Design review of a minibinder for an AraC effector-binding domain

The binder covers a face of the Corynebacterium callunae AraC effector-binding domain-containing protein where strands bearing polar and aromatic side chains are flanked by hydrophobic patches on helices and a loop.

Target sequence: MSIKLLSTFPVFTGANSVIMEFEKFLDKDTKTKLLAKNDIEPRGPLSISDEIENQQEEGSILDYWHAVATSEPATDFESLAVPAGKGVVFETEGAFPEAIQQMWADAATEWFPANPYLWAKGPQLLKTTYSTDFSTAKAELWLPIEDVG

Starting binder, 93 residues: SRQRLSPLVIDLLLSLYYVDGDPEQESAVVEVMIRLFRRYDPDDDADALLAALARFAAGEIDADELRAELVRIYLDWLDRDGERFYRRFRRRR

Modelled complex:
Amino acid sequence: MSIKLLSTFPVFTGANSVIMEFEKFLDKDTKTKLLAKNDIEPRGPLSISDEIENQQEEGSILDYWHAVATSEPATDFESLAVPAGKGVVFETEGAFPEAIQQMWADAATEWFPANPYLWAKGPQLLKTTYSTDFSTAKAELWLPIEDVG
Amino acid sequence: SRQRLSPLVIDLLLSLYYVDGDPEQESAVVEVMIRLFRRYDPDDDADALLAALARFAAGEIDADELRAELVRIYLDWLDRDGERFYRRFRRRR
Repeated sequence: MSIKLLSTFPVFTGANSVIMEFEKFLDKDTKTKLLAKNDIEPRGPLSISDEIENQQEEGSILDYWHAVATSEPATDFESLAVPAGKGVVFETEGAFPEAIQQMWADAATEWFPANPYLWAKGPQLLKTTYSTDFSTAKAELWLPIEDVG
Repeated sequence: SRQRLSPLVIDLLLSLYYVDGDPEQESAVVEVMIRLFRRYDPDDDADALLAALARFAAGEIDADELRAELVRIYLDWLDRDGERFYRRFRRRR
């Protein structure tokens, strides 16, 4: 697992997702239109966990977004404004889903307790690239942070 | 954990349509989904996926039919349990 600190968490002025119409995202034309809107980093589709009931507790209720990073809101998709701020990016590669689950656990139980940052309220971004047989994945987990003081 | 698994399951399923829907990749996703459902819940849906995969391997259904079964089983699962994980999931509200 590797770790990068960002002095500024990436600013998204819009993120596009379709919630409650999951079947629509299985349509290739819809995904092609969504991907075409991605004009800023991070590149590619994102899994965004937002409105997390208890951010540090497993099993908390959340809003899920399938989205891409955009510089402007899109009228043909919903948008999520991600606030500007500091972030931390964790990267891992390994067995799916175990490597990703371990990365989150390590962030929560090892990284945050040992470093002078607070786990801020805000969306959590996950970017995943799978191996051909989906047995392994490379992943980036983007978490909002604040200075302790 | 259940929170980490639930978004990962959606992400895995949606990723099929970013890799051109290769039939071999379709069966690989189903195998991963079976493993996830058996390990984390629910057991009946894992059995249903395994049965669909067996019919696919036997040539009784094609890759499009296997995908349709995967989607149906997953949506049935969301209908039963989706509101426990997702604030904005409203299939049967």

The binder's first helix lies across target Phe22, Tyr64 and Tyr130, its second covers target Phe96 and Phe134, and a short strand pairs with the target backbone at Leu62. All structures and outcomes here are computed predictions, not measurements. Each candidate is made from the best design so far, called the template, and compared with it.

The first candidate combines L14F and Q25L. Binder Leu14, in helix 1, touches target Phe22 and His66, while binder Gln25, in helix 2, meets target Phe134 and hydrogen-bonds to the Thr132 backbone. The pair weakens predicted binding. The new ring adds target Phe25 and Tyr64, but binder Leu25 loses the hydrogen bond and the Phe134 contact, which may outweigh that gain.

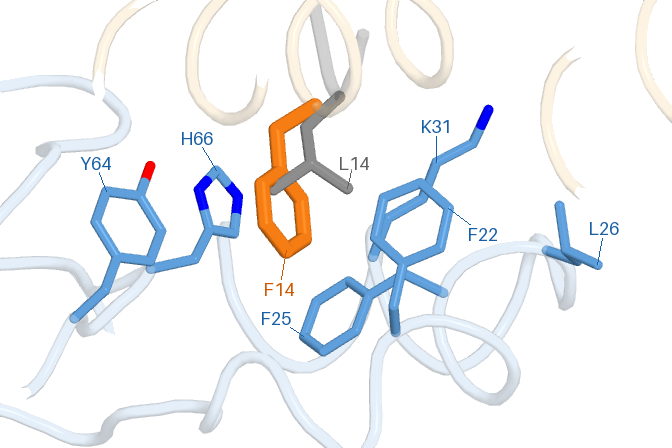
L14F, with the old side chain gray, the new one orange and target residues, including Phe22, Tyr64 and His66, blue. These views use one predicted model apiece and draw its polar contacts as dashes; the text counts only contacts that most of the models share.

D11N and V29A alter binder Asp11, which hydrogen-bonds from helix 1 to target Ser47 and Tyr130, and binder Val29, which rests on target Phe134 from helix 2. This form is predicted to perform far worse than the template. It cannot be placed reliably, so blaming the lost charge or reduced packing is conjecture.

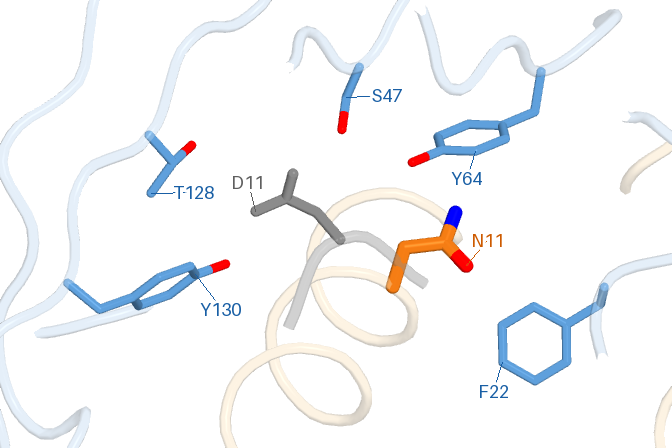
D11N, laid onto the template's pose, near target Ser47, Thr128 and Tyr130.

I10L changes a helix 1 contact with target Tyr64, and R88A removes a loop arginine that engages target Asp63 and forms a salt bridge with target Glu78. Together they produce tighter predicted binding, and this becomes the template. Binder Leu10 keeps Tyr64 and also reaches target Phe22, whereas Ala88 only grazes target Asp63. Leucine may suit the helix and its aromatic neighbours better, though neither mutation is tested alone.

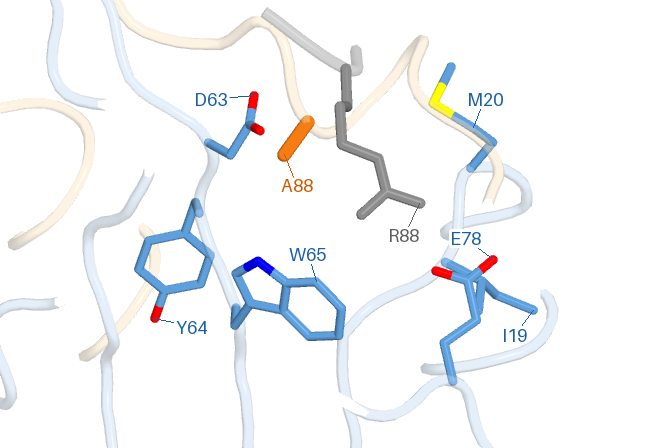
R88A beside target Asp63, Trp65 and Glu78.

D11E lengthens the acid bonded to target Ser47 and Tyr130, and S15A removes the hydroxyl of a helix 1 serine lying against that tyrosine. The mutations greatly weaken predicted binding. No trustworthy pose emerges, leaving no contacts to explain the result.

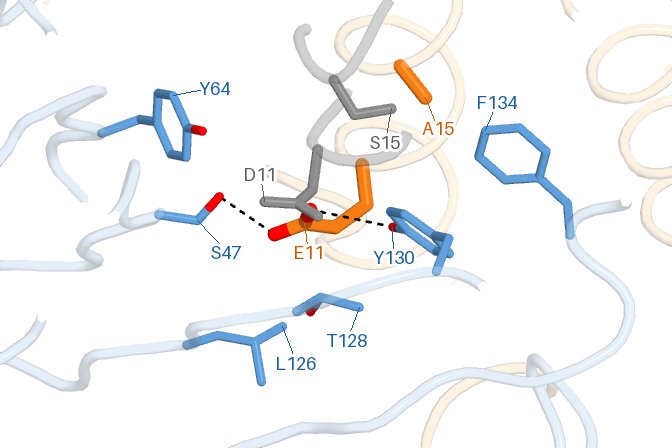
D11E and S15A near target Ser47, Tyr130 and Phe134.

L14F is next paired with R90P. Binder Leu14 now touches target Phe22, Tyr64 and His66, and binder Arg90, in the tail loop, brushes target Met20. This form is predicted to perform better than the template and replaces it. Binder Phe14 keeps the same partners, Pro90 skims target Gln101, and the pose shifts. Binder Pro7 gains target Leu62 and binder Ser15 gains target Phe134, while Leu10 leaves target Phe22. An aromatic ring plausibly suits this aromatic patch, but given its earlier setback, any benefit seems to depend on the accompanying mutations.

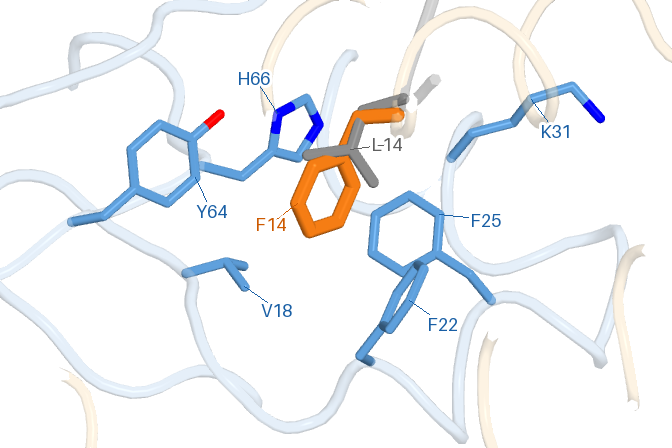
L14F among target Phe22, Phe25, Tyr64 and His66.

Y17L replaces a helix 1 ring lying on target Phe22 and Phe25, and A68R enlarges a helix 4 residue at the edge of target Leu26. They produce looser predicted binding. Arg68 now packs against target Leu26. Leu17 gains a backbone hydrogen bond to target Lys31 but gives up Phe22, and binder Tyr18 loses target Phe25. Thinner aromatic packing may be the cost.

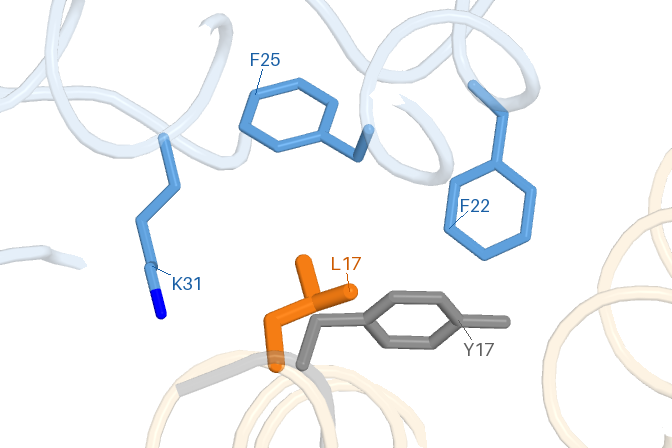
Y17L beside target Phe22, Phe25 and Lys31.

D11E with V29A changes the binder's link to target Ser47 and Tyr130 and its cover over Phe134. The combination sharply weakens modelled binding. In a shifted pose, Ala29 still meets target Phe134 and Glu11 still bonds to Ser47, but target Tyr130 loses its hydrogen bonds to position 11 and the binder's Leu12 backbone. The longer acid probably fits this site poorly.

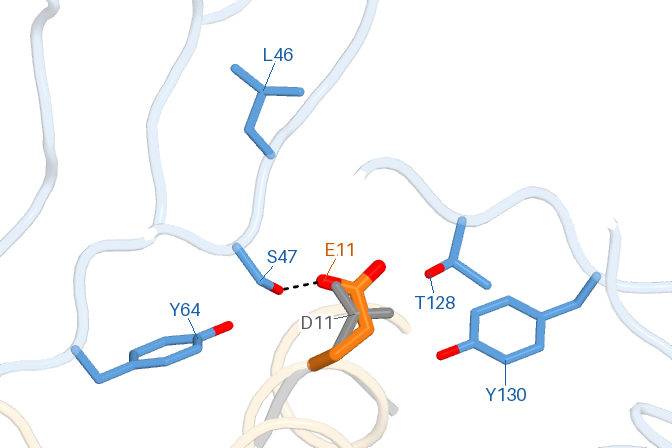
D11E near target Ser47, Tyr64 and Tyr130.

Another candidate joins D11E, facing target Ser47 and Tyr130, to Y17L, facing target Phe22 and Phe25. It is predicted to perform far worse than the template. Glu11 bonds to target Thr128 instead, the binder's Leu12 backbone releases target Tyr130, and Leu17 misses target Phe22. Both polar and packing losses may contribute.

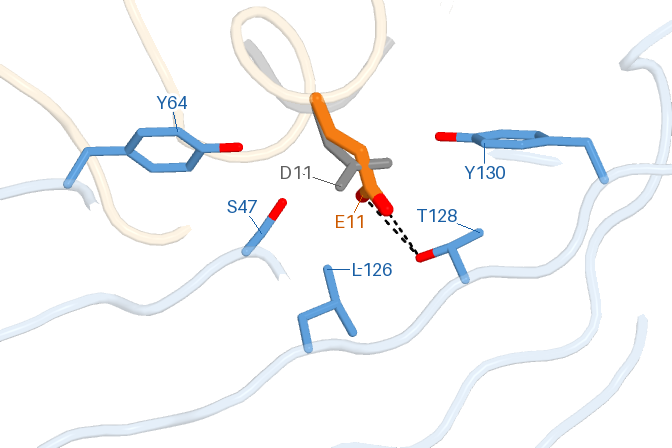
D11E beside target Ser47, Thr128 and Tyr130.

D11E and S15A return on the current template, where Asp11 bonds to target Ser47 and Tyr130 and Ser15 touches target Tyr130 and Phe134. They produce much looser predicted binding. Glu11 retains the hydrogen bonds, yet binder Ala15 and Leu12 both lose target Tyr130. Keeping the acid's partners seems insufficient when the neighbouring helix contacts go.

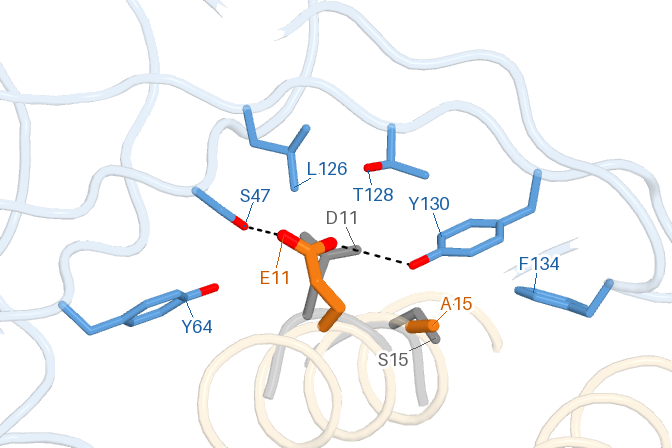
D11E and S15A among target Ser47, Thr128, Tyr130 and Phe134.

Y17L and F89L replace the binder ring on target Phe22 and Phe25 and a tail ring on target Gln101 and Trp104. The mutations strongly weaken predicted binding. The pose moves, and although Leu17 keeps both phenylalanines, Leu89 loses target Trp104 and scarcely reaches Gln101. The tail may need a broad aromatic surface here.

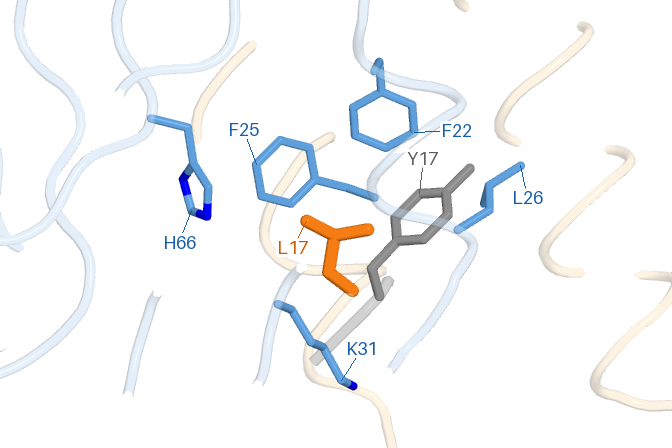
Y17L near target Phe22, Phe25, Lys31 and His66.

L8A shortens a helix 1 leucine touching target Ile100 and Gln101, while D11E extends the acid at target Ser47 and Tyr130. This form is expected to perform far worse than the template. Ala8 has no consistent partner, and although Glu11 keeps its hydrogen bonds, binder Leu12 loses its backbone bond to target Tyr130. Lost hydrophobic contact may compound a poorly seated helix.

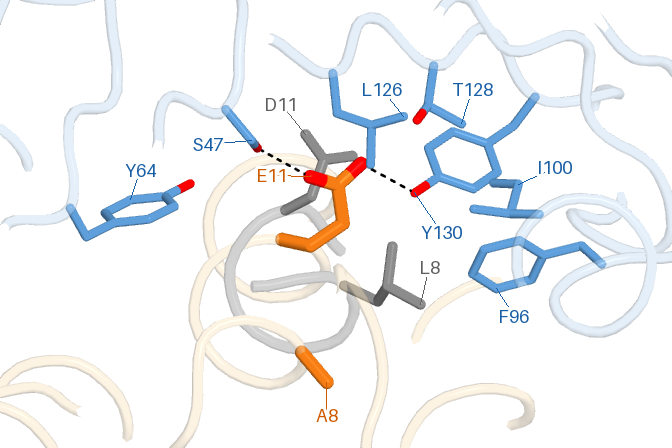
D11E and L8A near target Ser47, Phe96, Ile100 and Tyr130.

V29A trims the valine on target Phe134, and L75F enlarges a helix 4 leucine on target Glu23. They produce much looser computed binding. Phe75 switches to target Ile19 and Phe22, while binder Leu13 and Tyr17 lose Phe22, suggesting competition for that ring. Target Phe134 stays against binder Ala29 but parts from Ser15.

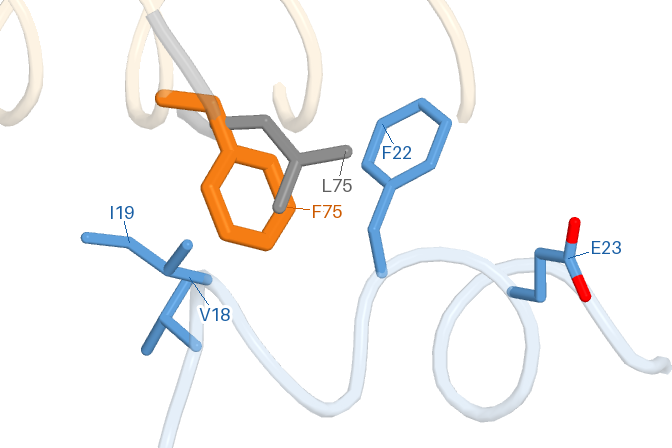
L75F beside target Ile19, Phe22 and Glu23.

V29A and V32A shrink helix 2 valines that share target Phe134, with Val32 also meeting target Phe96. The pair greatly weakens predicted binding. Both alanines still reach Phe134, but binder Ser15 and Gln25 no longer do, and Ala32 loses target Phe96. Methyl groups are probably too small to fill this patch.

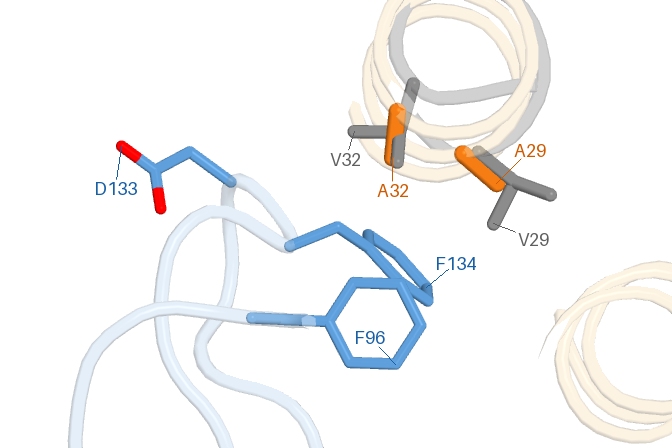
V32A and V29A beside target Phe96, Asp133 and Phe134.

A28V enlarges a helix 2 contact with target Asp133, and R87A truncates a strand arginine. Binder Arg87 lies against target Gly59, Leu62 and Trp104, hydrogen-bonds to Gln124 and pairs with the Ser60 backbone. This form is predicted to perform far worse than the template. Val28 adds target Phe134, but Ala87 keeps only glancing contacts, so the strand has likely lost an anchor.

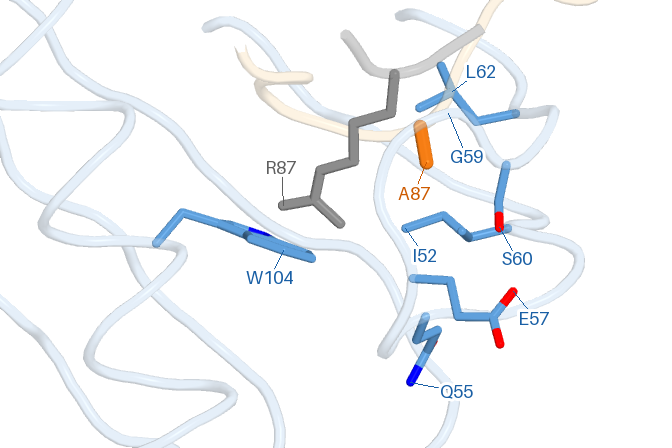
R87A among target Gly59, Ser60, Leu62 and Trp104.

L12Y and V29L enlarge binder residues that share target Phe134. Leu12, in helix 1, also touches target Phe96 and Tyr130, bonding to the latter through its backbone. The mutations produce far looser predicted binding. Tyr12 retains only target Phe96, and Leu29 gains no new partner, suggesting too little room for the added bulk.

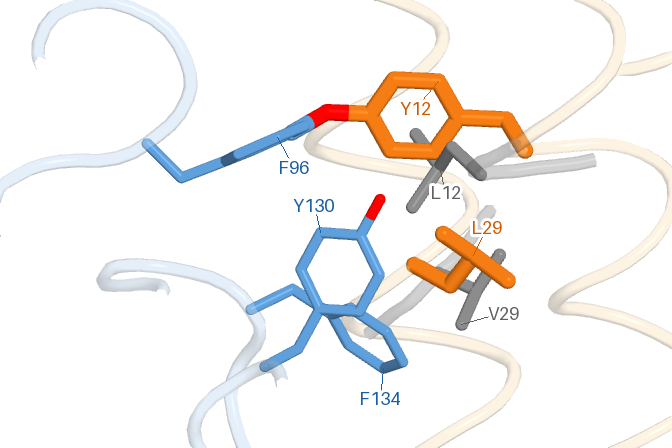
L12Y and V29L beside target Phe96, Tyr130 and Phe134.

The best design carries I10L, L14F, R88A and R90P. It has a confidently modelled interface and is predicted to bind better than the starting binder.

Final sequence: SRQRLSPLVLDLLFSLYYVDGDPEQESAVVEVMIRLFRRYDPDDDADALLAALARFAAGEIDADELRAELVRIYLDWLDRDGERFYRAFPRRR

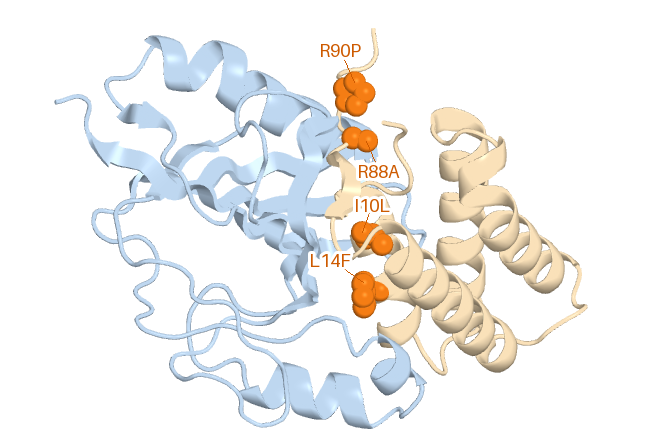
The final complex, with the target pale blue, the binder pale orange and side chains changed from the start as orange spheres.

Because the mutations come in pairs, preferences at single positions are inferences. The predictions favor a closely fitted first helix, with binder Asp11 bonding to target Ser47 and Tyr130, binder Leu12 and Ser15 against that tyrosine, and Leu8 covering target Ile100. The target's Phe22, Phe25, Tyr64 and His66 patch appears to suit leucine at binder position 10 and aromatic rings at 14, 17 and 18, while target Phe96 and Phe134 suit valines at binder positions 29 and 32.

In the binder's strand and tail, the predictions favor a long, hydrogen-bonding Arg87 and an aromatic Phe89 against target Trp104, whereas the arginines at 88 and 90 appear dispensable. They argue against lengthening or neutralising Asp11, shrinking the helix 2 valines, stripping the rings from 17 and 89, or adding bulky rings at 12 and 75.